Side chains at the interface of a minibinder and ribosomal protein S23

A phenylalanine sits on a helix of our target, bacterial ribosomal protein S23, just beyond a short polar loop. Our 82-residue minibinder lays its first helix across this ring and along a neighbouring stretch of mostly nonpolar surface. All structures and binding effects here are model predictions, and experiments might show something different.

Target sequence: MELVKQIYKLTENFPSSEAYGLSSQMRRAAVSMPSNIAEGSRRSSKKDFRNFLFNAFGSGAELETQVELVRSLSFGEKLNYQKVDNLLSEVMKMLNTMIFKSNL

Starting binder: MSDDDDLTDAQFRRMKAFAAYLEAAFGGDESGLDPEGIAAMYGFLENMDRIPDAEVEAMNRLLDEDPERAIREFRRRYARLQ

Predicted complex (target, then binder):
Amino acid sequence: MELVKQIYKLTENFPSSEAYGLSSQMRRAAVSMPSNIAEGSRRSSKKDFRNFLFNAFGSGAELETQVELVRSLSFGEKLNYQKVDNLLSEVMKMLNTMIFKSNL
Amino acid sequence: MSDDDDLTDAQFRRMKAFAAYLEAAFGGDESGLDPEGIAAMYGFLENMDRIPDAEVEAMNRLLDEDPERAIREFRRRYARLQ
């Protein structure tokens, strides 16, 4: 999966002082998104399906906030965000469509 | 939320298959979220009422057996449905 790989690549450039904080939180959020999508796809209940998708959406929103924080920090200004921004934005749009049915 | 009443059982099966494919494209080594993959995802969503149950079942089986091939076939099949 490209998004998770791109988050790991992005966070590899963090100072060692951030290794146990922000980088760990971002990697956890990035992995949680596909995990919740997969779990939702296995549910027989429409309500459970939407709850897992909502959890994935929440993890994505957390990751978006963390990316914006990194962007505002001095070490983050020279990092390449293009792939992360594109992938995360499209996945969040698709999750929103699936949760709220405003697809057409 | 009133969303529980908006999905038929058939739509639910198709949404679950879509979610499995989104996760596979999300989590696999080969990205299904390039522009063509995104077009295929929206093509599926806009046309899912027209997709036969047999096709959905075949999609689910292929994804279980060979996720990378499943993503390639999904992209090829649905990228031009708009």

That ring is target Phe49, met by binder Phe12, Met15, Lys16 and Ala19. The same binder helix continues past target Ile37 and Pro34, while the second helix lies against target Met94. Each trial makes a mutation in the binder and compares it with the working design, meaning the best so far.

Q: In trial 1, which way does p.Thr8Ser move predicted binding, if at all?

A: In neither direction, so we keep the starting design. Binder Thr8 lies in the loop before the first helix and only grazes target Lys46, as does serine. The methyl group that distinguishes them appears to matter little.

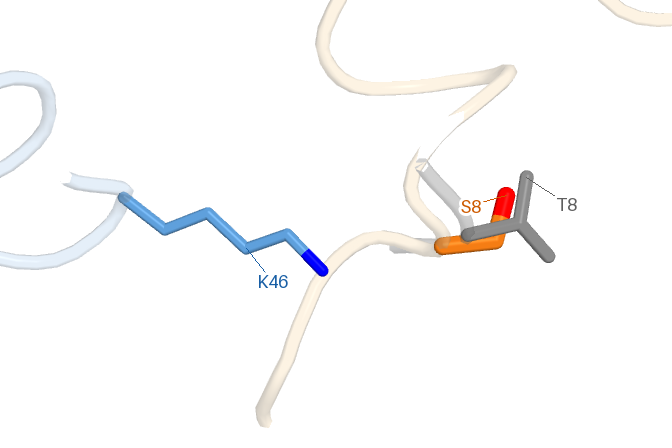
The p.Thr8Ser site beside target Lys46, with the old side chain gray, the new one orange and the target residue blue. Throughout, dashed lines are the polar contacts of just the one model drawn; the text goes by what most predictions agree on, which may be fewer bonds.

Q: Trial 2 is p.Thr8Asp. Would you expect a stronger binder, a weaker binder or no change?

A: Essentially no change is predicted, and Thr8 stays. A negative charge near target Lys46 might suggest a salt bridge, but aspartate also just brushes it. Binder Ser31 loses its contact with target Glu2, at no evident cost.

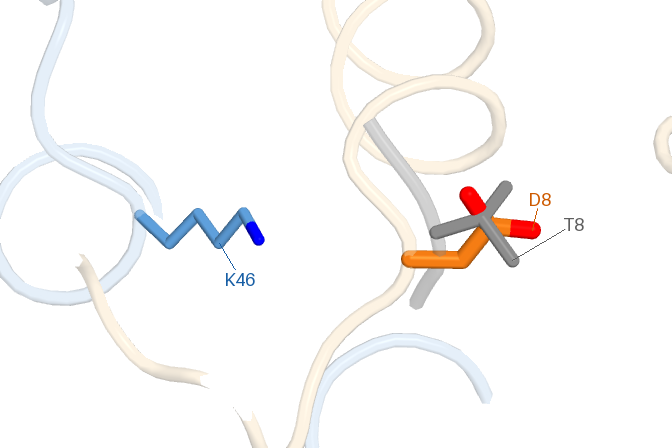
The p.Thr8Asp site with target Lys46.

Q: Is p.Met41Phe, in trial 3, likely to reinforce the interaction?

A: No, the prediction leaves it much as it is, and we keep Met41. From the binder's second helix, either side chain rests against target Met94. The ring finds no additional partner.

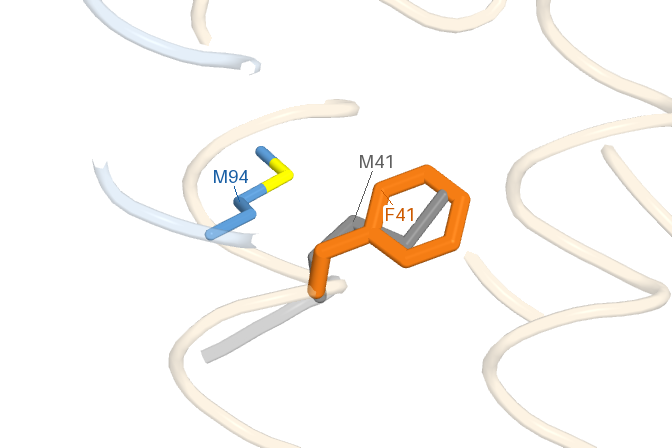
The p.Met41Phe site with target Met94.

Q: Is p.Phe26Arg, in trial 4, an upgrade?

A: No, it is a large predicted downgrade, and we set it aside. Binder Phe26, at the end of the first helix, nestles among target Leu3, Pro34, Ile37 and Val91. With arginine, the binder cannot be placed reliably. Presumably these nonpolar neighbours cannot repay the cost of taking a charged group out of water.

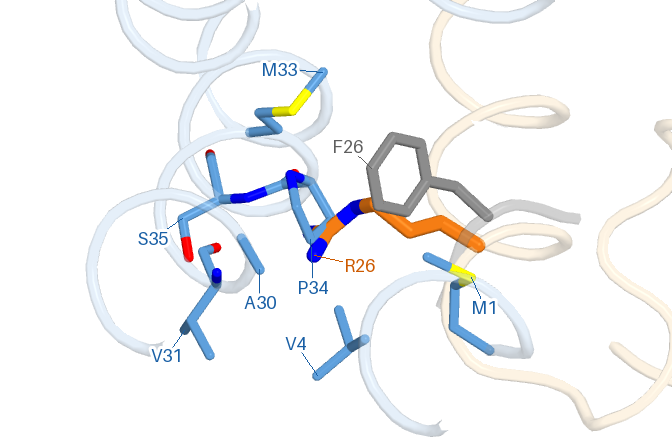
The p.Phe26Arg variant laid onto the earlier design's pose, near target Val4, Met33 and Pro34.

Q: For p.Phe26Met, in trial 5, does binding go up, go down or hold steady?

A: Predicted binding improves greatly, and this becomes the working design. Methionine keeps the contacts with target Pro34, Ile37 and Val91, gives up target Leu3, and forms backbone-to-backbone hydrogen bonds with target Met1 and Glu2. Binder Ser31 loses its contact with target Glu2. A flexible nonpolar chain may fit this patch better than a rigid ring, letting the backbones meet.

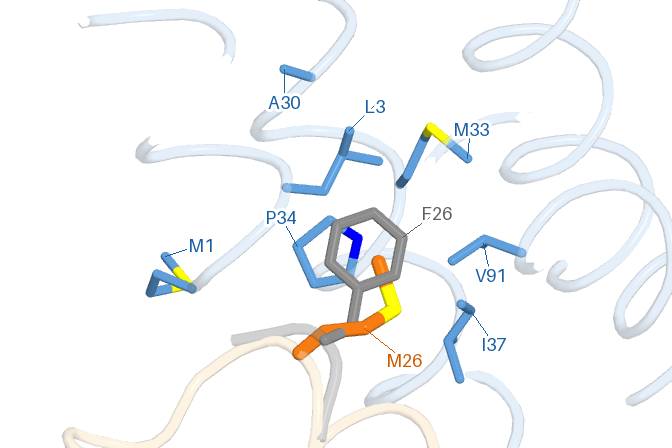
The p.Phe26Met site with target Met1, Leu3, Pro34, Ile37 and Val91.

Q: Where does trial 6, p.Phe12Tyr, belong: stronger, weaker or unchanged?

A: It is a weaker binder in the prediction, so Phe12 stays. This ring, early in the binder's first helix, lies against target Ser44, Ser45, Lys46 and Phe49. Tyrosine retains those contacts and adds hydrogen bonds to the backbone of target Arg43, Ser44 and Ser45. The contacts alone do not explain the decline; perhaps burying the hydroxyl costs more than its bonds return.

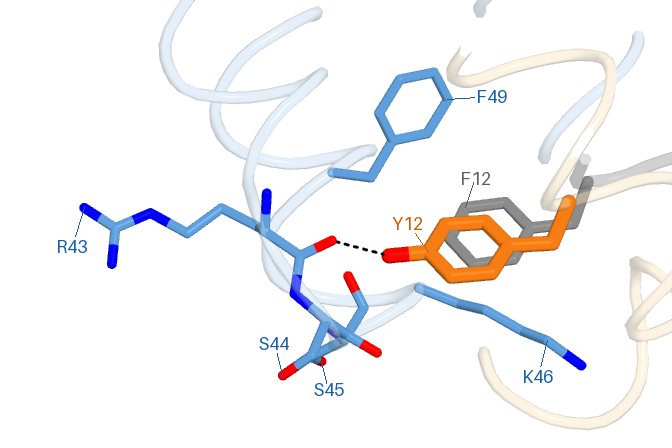
The p.Phe12Tyr site with target Arg43, Ser44, Ser45, Lys46 and Phe49.

Q: With binder Met26 in place, is p.Met41Phe likely to reinforce the interaction in trial 7?

A: No, the modelled interaction is again about the same, and Met41 remains. Both residues still lean on target Met94, suggesting that either nonpolar shape serves.

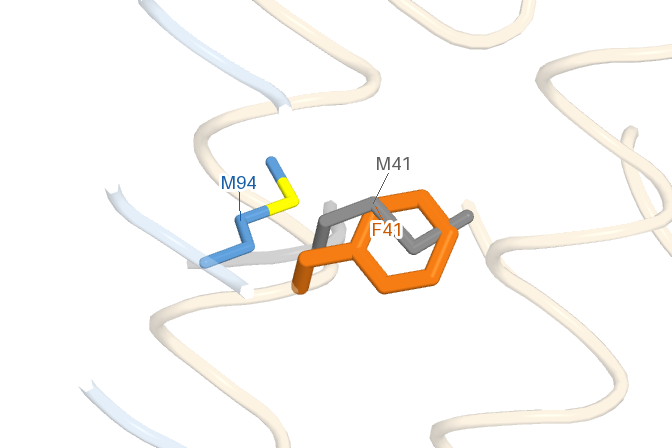
The p.Met41Phe mutation shown beside target Met94.

Q: Does trial 8, p.Met26Tyr, count as an upgrade?

A: No, it is computed to be a severe downgrade, and we retain Met26. Where methionine fits against target Pro34, Ile37 and Val91, tyrosine yields no dependable bound structure. It restores a rigid ring and adds a polar hydroxyl, both plausibly awkward on this patch.

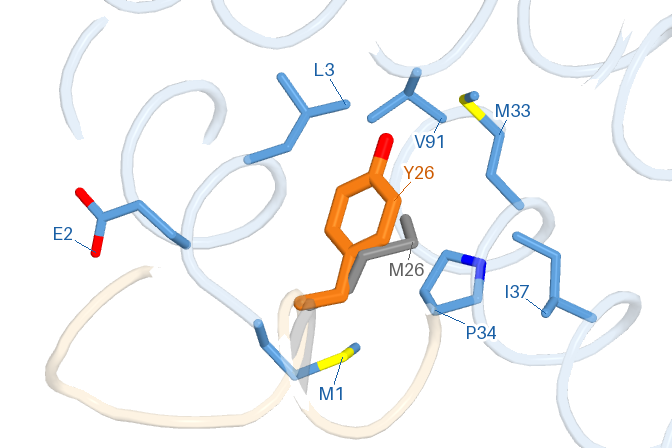
The p.Met26Tyr site with target Met33, Pro34, Ile37 and Val91.

Q: In which direction, if any, does p.Ala19Asn take binding in trial 9?

A: Predicted binding deteriorates sharply, so Ala19 stays. Midway along the binder's first helix, this alanine touches target Phe49. The variant's placement is too uncertain to read contacts from, but a larger, polar amide probably lacks both room and hydrogen-bond partners.

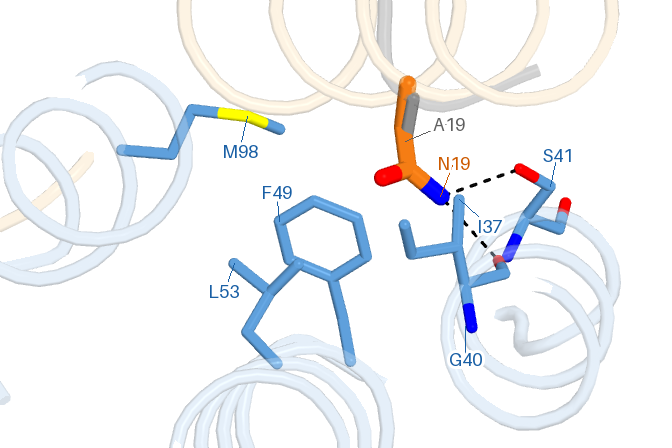
The p.Ala19Asn site with target Ile37, Gly40, Ser41 and Phe49.

Q: How would you sort p.Met26Gln, in trial 10: stronger binder, weaker binder or no change?

A: A much weaker binder is predicted, and the working design stands. No trustworthy arrangement replaces methionine's fit against target Pro34, Ile37 and Val91. Glutamine has similar length and flexibility but is polar, so we can infer that the position needs nonpolar character as well as a suitable shape.

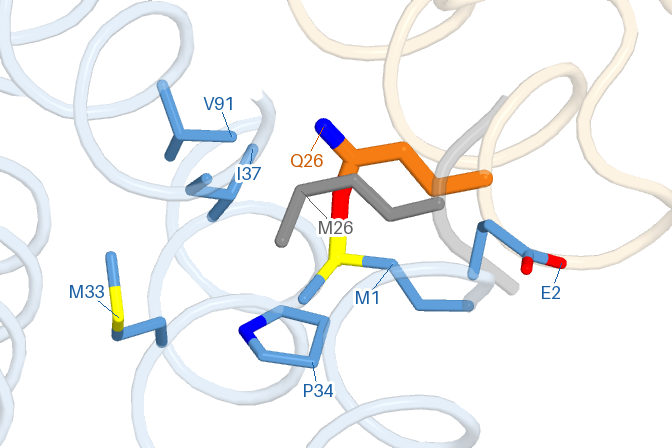
The p.Met26Gln site with target Pro34, Ile37 and Val91.

Q: Should we expect p.Phe18Tyr, in trial 11, to reinforce the interaction?

A: No, it is predicted to undermine it, and we do not carry it forward. In the working design, Phe18 reaches from the first helix to target Met94 and Met98. Tyrosine keeps only the latter contact. Its extra length and polarity may sit poorly beside these methionines.

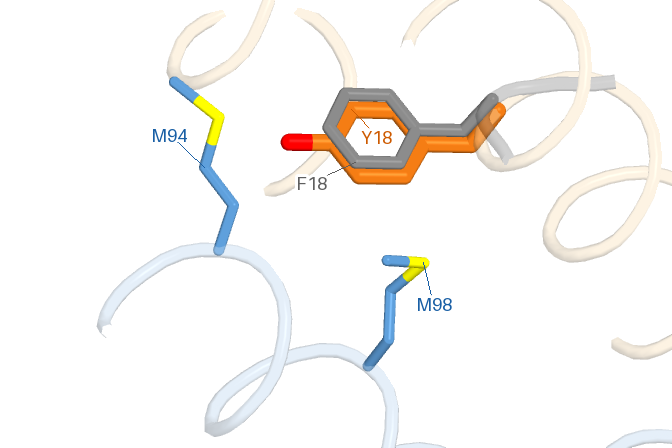
The p.Phe18Tyr site with target Met94 and Met98.

Q: Is trial 12, p.Ala20Pro, an upgrade?

A: No, it is a predicted downgrade, and Ala20 stays. Alanine only skims target Ser41, whereas proline presses against it. Elsewhere, however, binder Phe18, Ala19 and Glu23 lose their respective contacts with target Met94, Phe49 and Pro34. Proline cannot donate a backbone hydrogen bond and probably distorts the first helix.

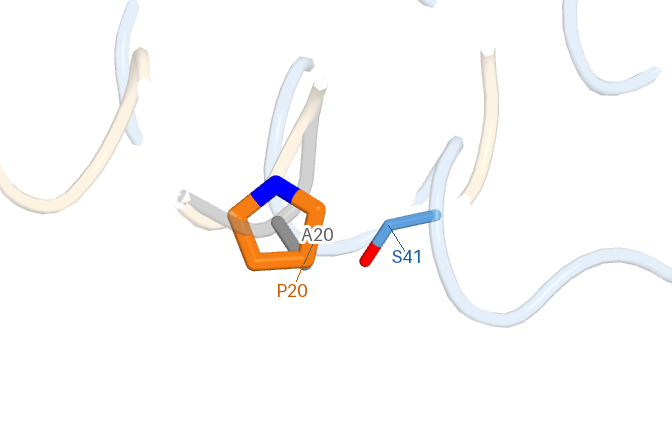
The p.Ala20Pro site with target Ser41.

Q: Does p.Gly28Tyr, in trial 13, shift binding either way?

A: No real shift is computed, so we keep Gly28. In the loop after the binder's first helix, glycine has a glancing contact with target Met1, and tyrosine an equally faint one with target Glu2. Binder Gly27 gains a backbone hydrogen bond with target Met1, without apparent benefit.

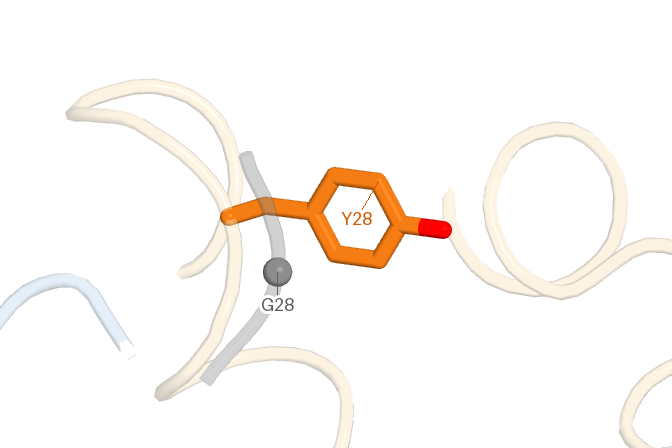
The p.Gly28Tyr site, with the old binder laid onto the new pose and no target residue near enough to draw.

Q: Stronger, weaker or unchanged: which describes p.Leu22Pro, in trial 14?

A: Far weaker, by prediction, and Leu22 is retained. This leucine spans target Ile37 and Met94, and with proline there is no convincing bound arrangement. The likely damage is twofold: a nonpolar contact is removed and the binder's first helix is disrupted.

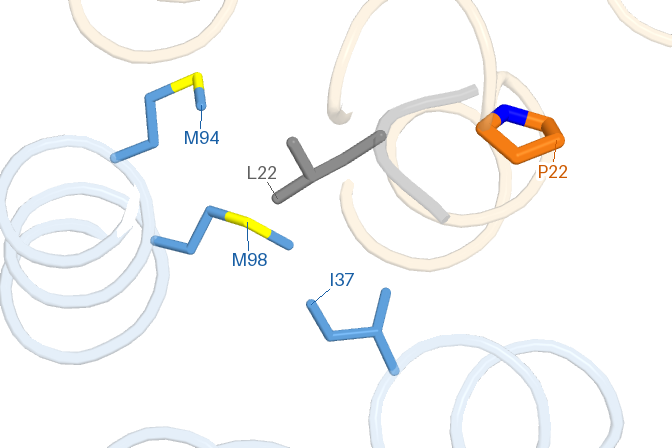
The p.Leu22Pro site with target Ile37, Met94 and Met98.

Q: Is the interaction likely to be reinforced by p.Phe12Val, in trial 15?

A: No, the modelled interaction is badly undermined, so we keep Phe12. Valine still meets target Lys46 but loses target Ser44, Ser45 and Phe49. A new contact between binder Met26 and target Met33 does not compensate. The short, branched side chain seems unable to cover the surface that the ring does.

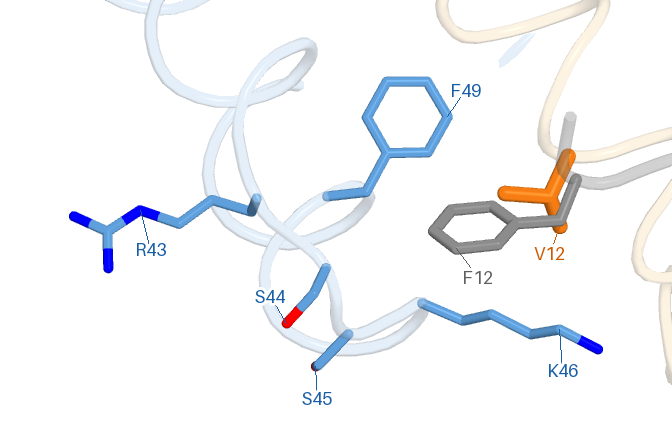
The p.Phe12Val site with target Ser44, Ser45, Lys46 and Phe49.

Q: Would you call p.Phe18Leu, in trial 16, an upgrade?

A: Yes, a predicted upgrade, and it joins Met26 in the working design. Leucine keeps the contact with target Met98 and lets go of target Met94, while binder Leu22 trades target Met94 for Leu95. Tyrosine at position 18 also loses target Met94, so that loss cannot explain their opposite outcomes. A smaller nonpolar residue may let the helix settle more comfortably.

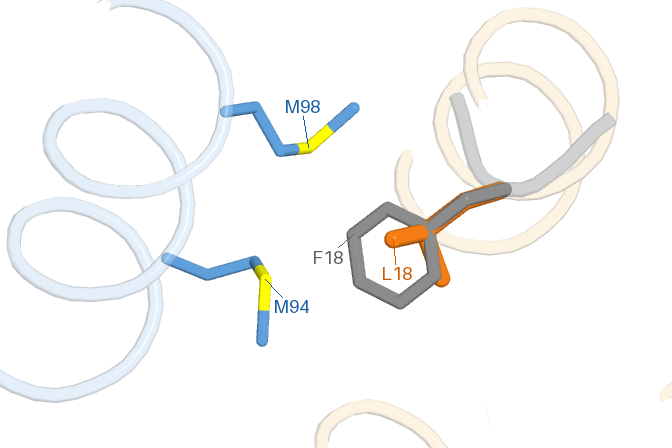
The p.Phe18Leu site with target Met94 and Met98.

Q: For p.Asp64Ala, in trial 17, what is the direction of any change?

A: Predicted binding holds about level, and Asp64 stays. From the binder's third helix, aspartate makes marginal contact with target Arg42, and alanine has no consistent partner. The opposite charges apparently contribute little.

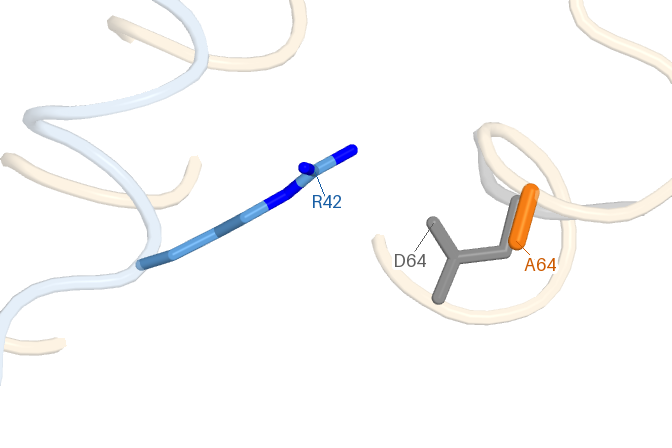
The p.Asp64Ala site with target Arg42.

Q: Does p.Glu23Ala, in trial 18, give a stronger binder, a weaker binder or no change?

A: A stronger binder is predicted, and we adopt the mutation. On the binder's first helix, alanine meets target Pro34, Ile37 and Ala38, just as glutamate does. With the partners unchanged, the reason is an inference: alanine avoids holding a charge against nonpolar surface, and it suits a helix well.

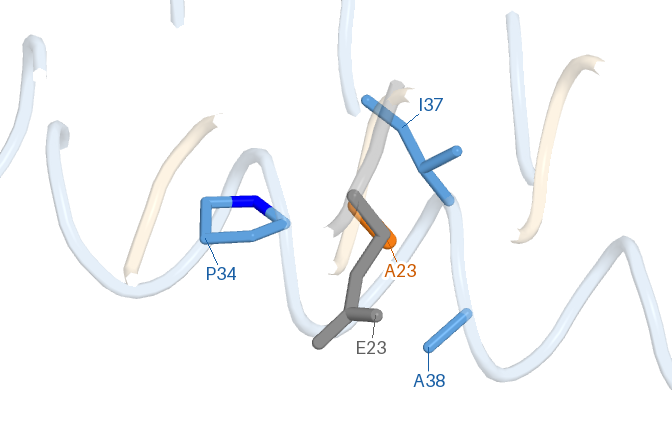
The p.Glu23Ala site with target Pro34, Ile37 and Ala38.

The best design of the series is p.Phe18Leu + p.Glu23Ala + p.Phe26Met. It is predicted to bind far better than the start, and its interface is modelled with confidence.

Final binder: MSDDDDLTDAQFRRMKALAAYLAAAMGGDESGLDPEGIAAMYGFLENMDRIPDAEVEAMNRLLDEDPERAIREFRRRYARLQ

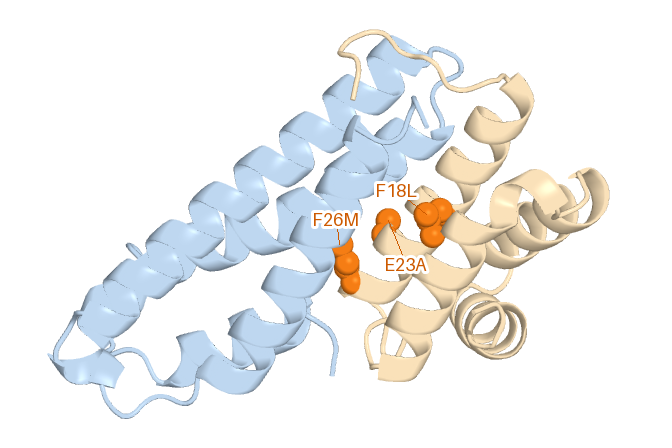
The whole final complex, with the target pale blue, the binder pale orange and the side chains that differ from the start as orange spheres.

What, then, does this target want? The predictions favor an unbroken first helix with a closely fitting nonpolar face. At one end, binder Phe12 covers target Phe49 and the adjoining loop, with small binder Ala19 also against that ring. Binder Leu18 meets target Met98, and binder Leu22 meets target Ile37 and Leu95. Toward the other end, around target Pro34, the preference is for compact alanine at binder position 23 and flexible methionine at 26, the source of the largest predicted gain.

Binder positions 8, 28, 41 and 64 tolerate the replacements tried but gain nothing from them. The predictions argue against charged, polar or aromatic side chains at 26, glutamate at 23, asparagine at 19, tyrosine at 12 or 18, valine at 12, and proline within the first helix.